# Reworking a nanobody against a HEAT-like repeat protein

The target is a PBS lyase HEAT-like repeat protein from Bacillales. The site is a mostly helical surface where hydrophobic side chains lie among charged ones.

Target sequence: MQLRRLAVVYLGDLRTPEAMELLYEVLRDASAAVRRTAGDTLSDIGDPAATGPMIAALSDSSKLVRWRAARFLYEVGTDDALEALRAAVDDPEFEVGLQARMAVERIESGEQAAGTVWQQMAGRERGGNK

Starting nanobody, numbered sequentially rather than by an antibody scheme: QVQLVESGGGSVQAGGSLRLSCAASGTTLRTYNVGWFRQAPGKEREGVAALSADRVVTYYADSVKGRFTVSLDNAKNTVYLQMNSLKPEDTALYYCAAWDIFSRISLGLDDYSYWGQGTQVTVSA

Predicted complex (target, then binder):
Amino acid sequence: MQLRRLAVVYLGDLRTPEAMELLYEVLRDASAAVRRTAGDTLSDIGDPAATGPMIAALSDSSKLVRWRAARFLYEVGTDDALEALRAAVDDPEFEVGLQARMAVERIESGEQAAGTVWQQMAGRERGGNK
Amino acid sequence: QVQLVESGGGSVQAGGSLRLSCAASGTTLRTYNVGWFRQAPGKEREGVAALSADRVVTYYADSVKGRFTVSLDNAKNTVYLQMNSLKPEDTALYYCAAWDIFSRISLGLDDYSYWGQGTQVTVSA
């Protein structure tokens, strides 16, 4: 498990097409911790090519993976995510439902995600909490 | 030294109303998601109502939809929860919270989330 999580971080640094394809496969890893790391890595990259895998991740058994998928789709999602996101608005985890609702509203409005806010605040993040 | 201080809790009979307030100091709430969570004895804390940081979305737990309304007064830096048609099931310690729109929860930690101390709401039959 720990070695696979480190590998995920490394793949995110490479960002080659092959590394990206492996990251998509890792979103189906048996370990929720590994899937979370993959989701976080794909979200940091922000490449819309991950949309399909992240739509699938909206159904993950882990609330943290589902939250990250909804957050990714809030930032880069398009109309093809709406059906899955609308279902996710009813997620039993409050924060997942909130994030999914925000994603639906951004996509339906046609407005750009709060990427400017993210960019302004991203300098305050230091690889997680502290 | 961000502080969130709740007030307005108390005892009320079923069908009654209460308005909770949460005054923030040490930061402006303008750029945070803001909202309310509650915890009944022996239960896990659950989300009740939230207003997204961009103020476009209000979001409510199914159990309170149509009865509770969350709002923010930017000039007073204060979040409110208007609670109508209260039921005994609403009895809980109510917390306000403010959290970053870009919070990373992958490690179970949140650099920019803030919580109040809670205010008790008790609804008797």

All structures and binding effects here are computed, and confirming them would take experiments.

At the start, the binder's framework residue F37 and CDR2 residues A50, S52, V57 and Y59 cover a patch around target F94, L98 and M102. CDR3 reaches target D44, W67 and R71. Each step modifies the running best, initially this nanobody, and is judged against it.

## 1. Positions 101 and 112

I to P at position 101, with Y to D at position 112, is expected to hurt badly. In CDR3, I101 touches target M102 and hydrogen-bonds through its backbone to target R71, while Y112 has no stable contact. The variant has no reliable pose, and neither substitution can be blamed alone.

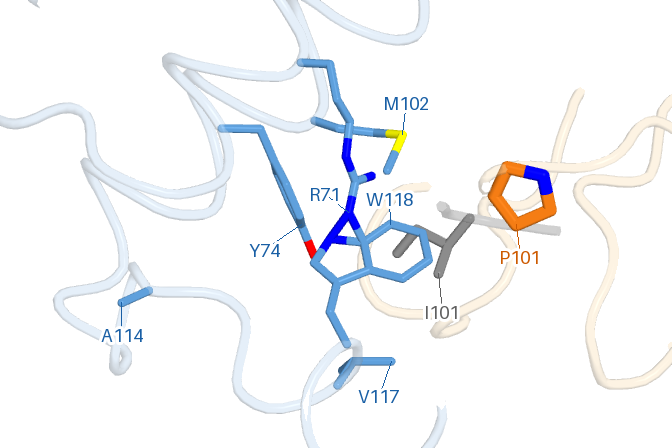
I to P at position 101, with the old side chain gray, the new one orange and target residues, including R71 and M102, blue. Only one of the repeated predictions is pictured each time, with dashes for its possible hydrogen bonds; the text follows the consensus of the predictions, so the two can differ.

## 2. Positions 54 and 109

Combining D to L at position 54 with L to N at position 109 is expected to hurt greatly. D54 in CDR2 only grazes target Y74, and L109 in CDR3 has no steady partner, so the contacts do not explain why the variant cannot be placed confidently.

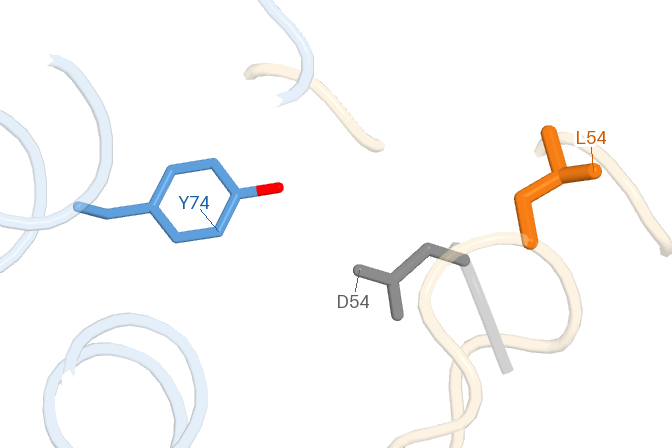
D to L at position 54, overlaid on the earlier pose beside target Y74.

## 3. Positions 57 and 112

V to I at position 57, plus Y to D at position 112, is expected to hurt severely. V57 rests against target R101, M102 and E105; the variant has no dependable pose. Sharing D112 with step 1 makes that aspartate a suspect, though it is not isolated.

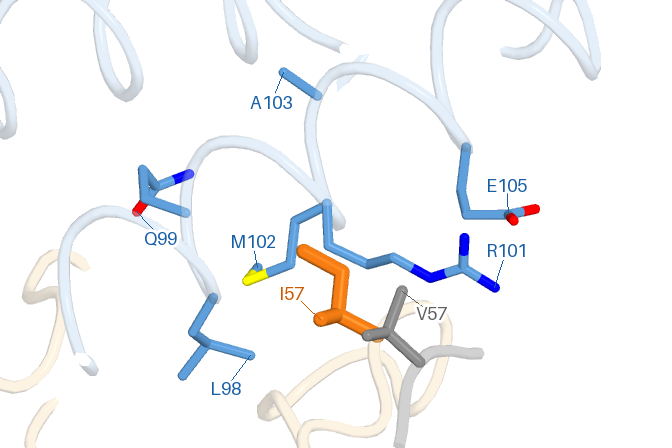
V to I at position 57, overlaid on the earlier pose near target R101, M102 and E105.

## 4. Positions 106 and 107

S to I at position 106 and L to I at position 107 are together expected to help. S106 only brushes target D40 and L64, whereas I106 lies against target L64, W67 and E95. Position 107 trades a glancing contact with target R5 for packing against E95. The pose shifts, and the binder's R104 backbone gains a hydrogen bond to target R68.

The branched hydrophobic side chains plausibly seat CDR3 more snugly. Both substitutions enter the running best.

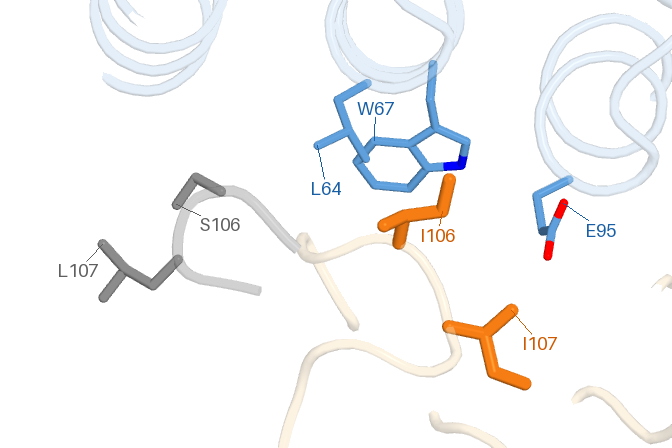
S to I at position 106 and L to I at position 107 near target L64, W67 and E95, with the old binder overlaid on the new pose.

## 5. Position 59

Changing Y to L at position 59 is expected to hurt. Leucine still meets target F94, G97 and L98, but loses tyrosine's contact with target R101 and its hydrogen bond to the target V89 backbone. The shifted pose adds contacts elsewhere while taking both new isoleucines off target E95. Hydrophobicity alone seems insufficient here.

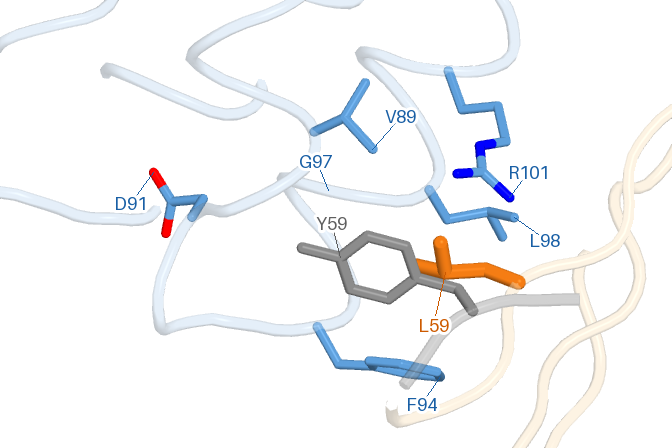
Y to L at position 59 near target V89, F94, L98 and R101.

## 6. Positions 57 and 59

V to W at position 57 with Y to W at position 59 is expected to hurt substantially. Both original residues lean on the helix bearing target R101. Two bulky indoles may crowd it, but there is no trustworthy pose to check.

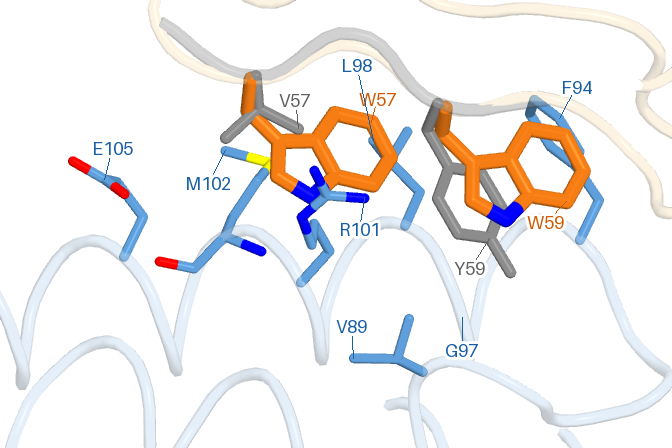
V to W at position 57 and Y to W at position 59, overlaid on the earlier pose near target F94, R101 and E105.

## 7. Positions 59 and 104

Pairing Y to W at position 59 with R to S at position 104 is expected to hurt badly, and no convincing pose emerges. Although close to positively charged target R68 and R71, R104 forms salt bridges with target D44 and E75 and hydrogen-bonds to target S43. Serine cannot make those bridges and tryptophan lacks Y59's hydroxyl, so either could be responsible.

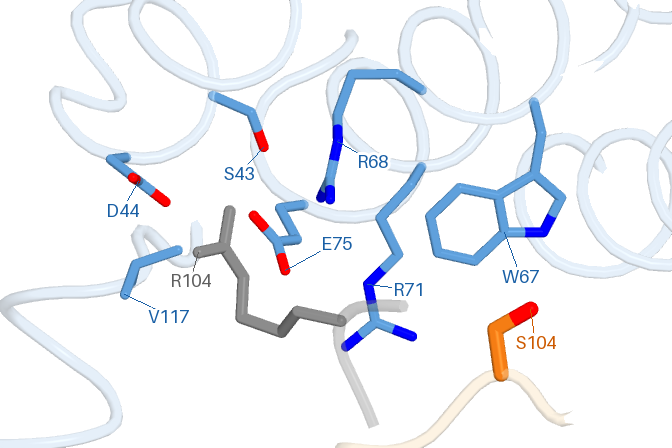
R to S at position 104, overlaid on the earlier pose near target S43, D44 and E75.

## 8. Positions 50 and 107

A to L at position 50, alongside I to H at position 107, is expected to hurt greatly. A50 sits against target F94 and L98, and I107 against target E95. Leucine may be too large for alanine's space, though the variant's placement is unresolved and histidine may contribute.

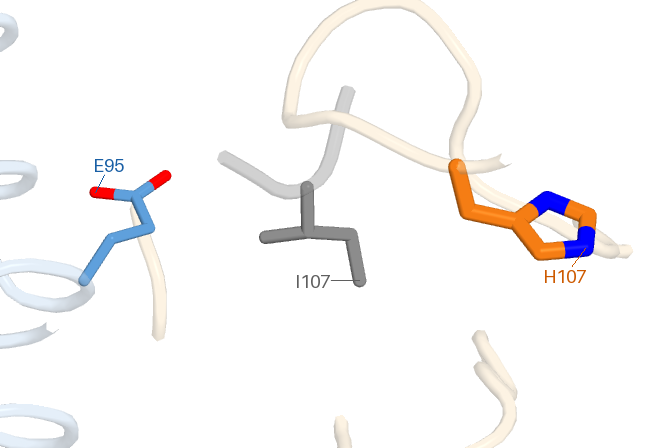
I to H at position 107, overlaid on the earlier pose beside target E95.

## 9. Positions 50 and 101

A to H at position 50 and I to T at position 101 are expected to hurt severely, leaving no reliable pose. I101 bonds to target R71 through its backbone, which threonine could also do. Suspicion falls, without proof, on a larger, polar histidine facing target F94 and L98.

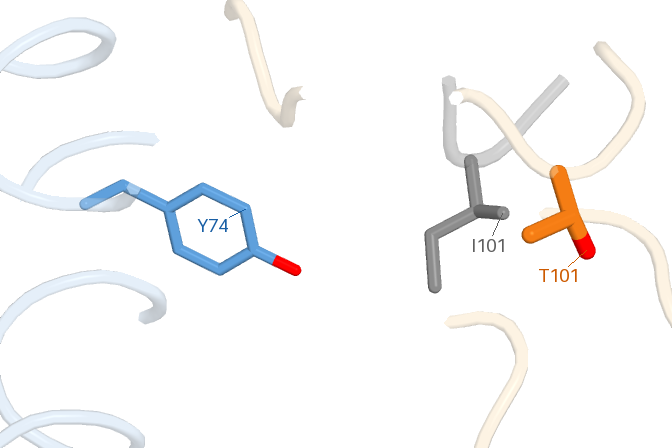
I to T at position 101, overlaid on the earlier pose beside target Y74.

## 10. Positions 59 and 99

Y to F at position 59, with W to D at position 99, is expected to hurt a great deal. Phenylalanine lacks the hydroxyl for bonding to target V89, and aspartate puts a charge where CDR3's W99 covers target L98. Either could explain the lack of a credible pose.

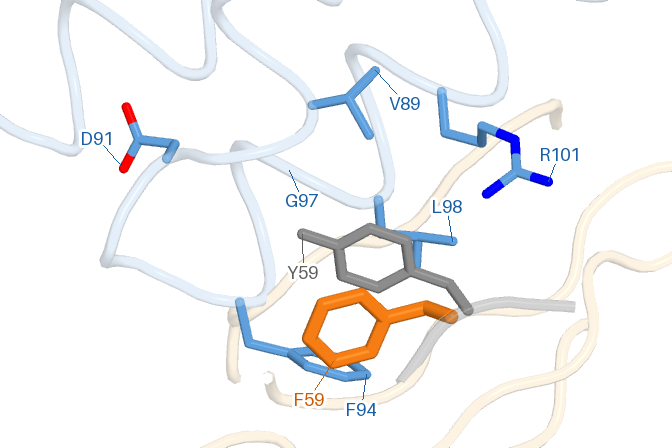
Y to F at position 59, overlaid on the earlier pose near target V89, F94 and L98.

## 11. Position 59

On its own, Y to R at position 59 is expected to hurt badly. Arginine hydrogen-bonds to the backbones of target V89 and F94 but loses contact with target R101. The binder shifts, pulling I106 off target L64 and W67. Taken with step 5, this suggests that tyrosine's ring and hydroxyl work as a unit.

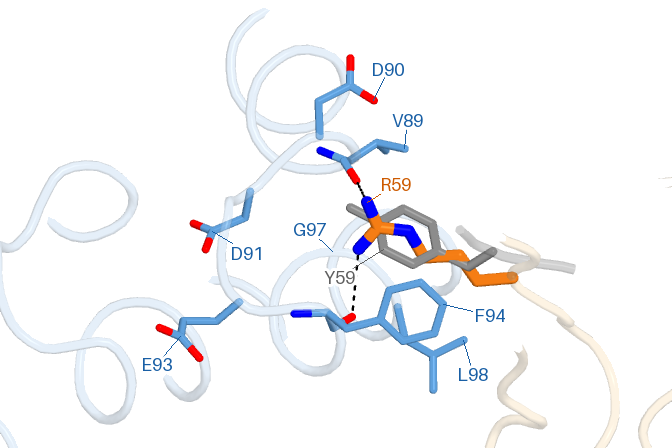
Y to R at position 59 near target V89, F94 and L98.

## 12. Positions 50 and 103

Substituting A to D at position 50 and S to T at position 103 is expected to hurt greatly, with no dependable pose. S103 in CDR3 only skims target W67 and R71. Burying a charge against target F94 and L98 seems the likelier problem, although that substitution is not isolated.

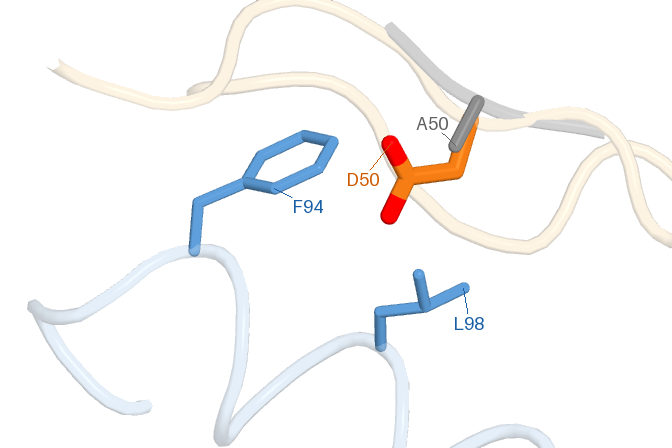
A to D at position 50, overlaid on the earlier pose beside target F94 and L98.

## 13. Position 34

V to M at position 34 is expected to help. This CDR1 position makes no steady target contact before or after, so contacts do not explain the gain. The pose shifts, perhaps through altered packing inside the nanobody. M34 joins the running best.

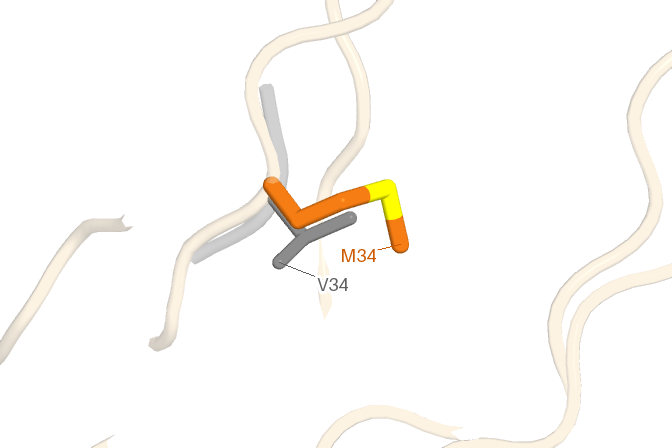
V to M at position 34, with no target residue close enough to draw.

## 14. Positions 52 and 102

S to T at position 52 with F to L at position 102 is expected to make little difference. Threonine keeps serine's contact with target M102. Leucine, like phenylalanine, only grazes target R71, and also brushes target A114. Neither substitution is kept.

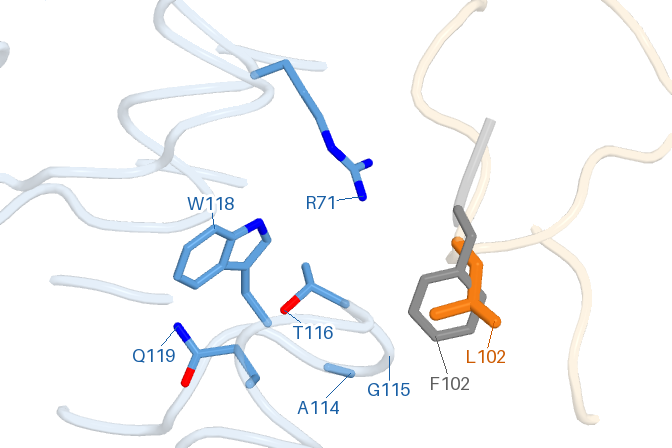
F to L at position 102 near target R71 and A114.

## 15. Position 57

Switching V to R at position 57 is expected to hurt severely. Valine lies against target M102 and E105. Arginine might seem a partner for that glutamate, yet the variant cannot be placed reliably. Its length may not fit, or nearby target R101 may repel it.

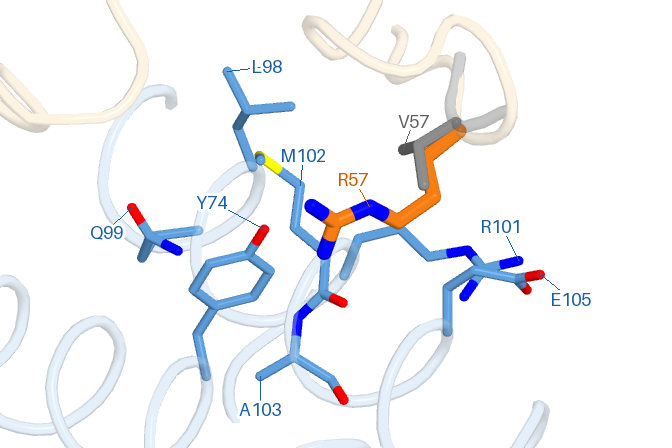
V to R at position 57, overlaid on the earlier pose near target R101, M102 and E105.

## 16. Positions 57 and 106

V to I at position 57, plus I to K at position 106, is expected to hurt badly. I57 keeps target E105 but exchanges M102 for R101. K106 loses isoleucine's packing against target L64, W67 and E95. In the shifted pose, R104 loses its bonds to target D44 and R68, and A50 leaves target L98.

Lysine probably suits the leucine and tryptophan surface poorly, but I57 also appears in step 3 and may share the blame.

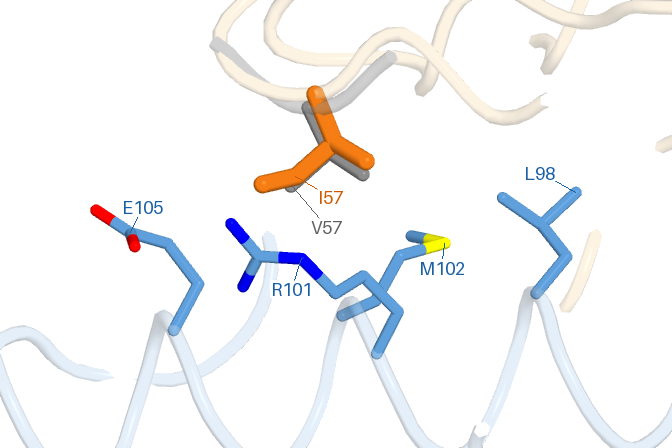
V to I at position 57 near target R101, M102 and E105.

## 17. Positions 101 and 102

Together, I to P at position 101 and F to G at position 102 are expected to help. P101 retains the backbone hydrogen bond to target R71, and G102 adds one where phenylalanine made only glancing contact. R104 no longer sits close to the like charges of target R68 and R71, though S52 loses target M102.

Rigid proline beside flexible glycine may let the loop turn its backbone oxygens toward target R71. Both enter the running best, so step 1 does not rule out proline here.

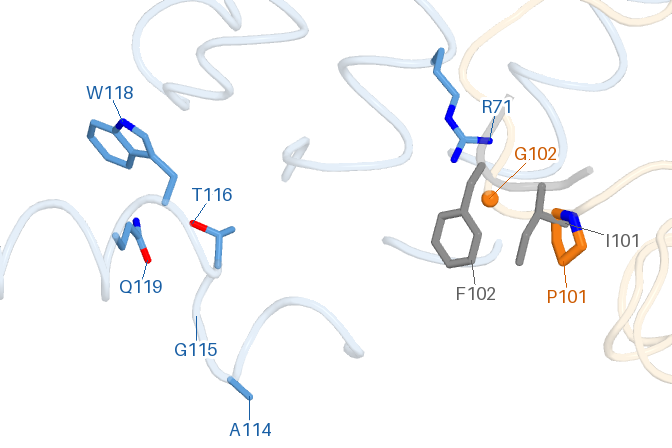
I to P at position 101 and F to G at position 102 near target R71 and A114.

## 18. Position 103

S to M at position 103 is expected to hurt. Serine's backbone now hydrogen-bonds to target R71, while methionine has no stable contact. Neighboring R104 gains packing against target W67 but loses its bonds to target D44, E75 and R68. The larger side chain probably disturbs the turn, and S103 stays.

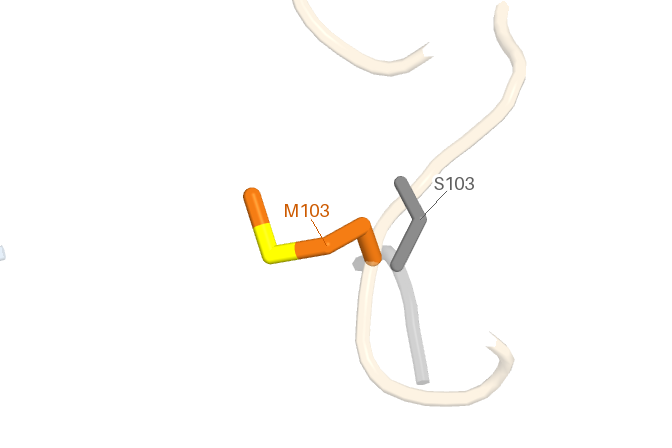
S to M at position 103, with no target residue close enough to draw.

## What this target wants

The best design comes from step 17 and is predicted to be far better than the start. It carries M34, P101, G102, I106 and I107.

Final sequence: QVQLVESGGGSVQAGGSLRLSCAASGTTLRTYNMGWFRQAPGKEREGVAALSADRVVTYYADSVKGRFTVSLDNAKNTVYLQMNSLKPEDTALYYCAAWDPGSRIIIGLDDYSYWGQGTQVTVSA

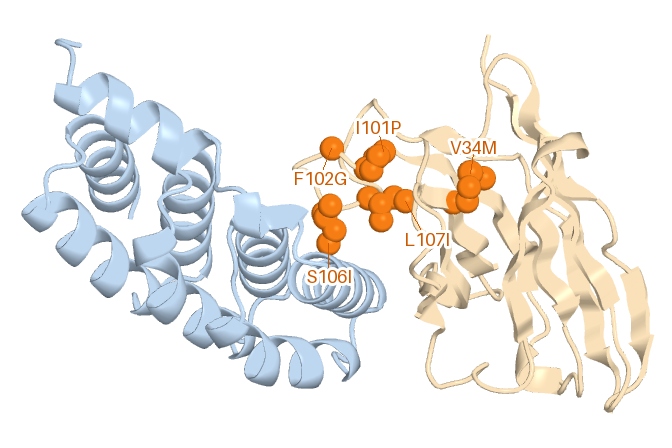
The final complex, with the target pale blue, the binder pale orange and side chains that differ from the start as orange spheres.

Around target F94, L98 and M102, the predictions favor aromatic and compact hydrophobic binder residues: F37, W99, A50, V57 and especially Y59, which combines packing with a hydrogen bond to the target backbone.

In CDR3, they favor a P101, G102 and S103 turn that offers its backbone to target R71, and R104 bridging target D44 and E75. Isoleucines at 106 and 107 together cover target L64, W67 and E95. Away from the interface, methionine is preferred to valine at binder position 34.

The predictions argue against leucine or arginine at 59, arginine at 57 and methionine at 103. Bulk or charge at 50 and charge at 99 or 106 also look unfavorable, though that evidence comes only from paired substitutions.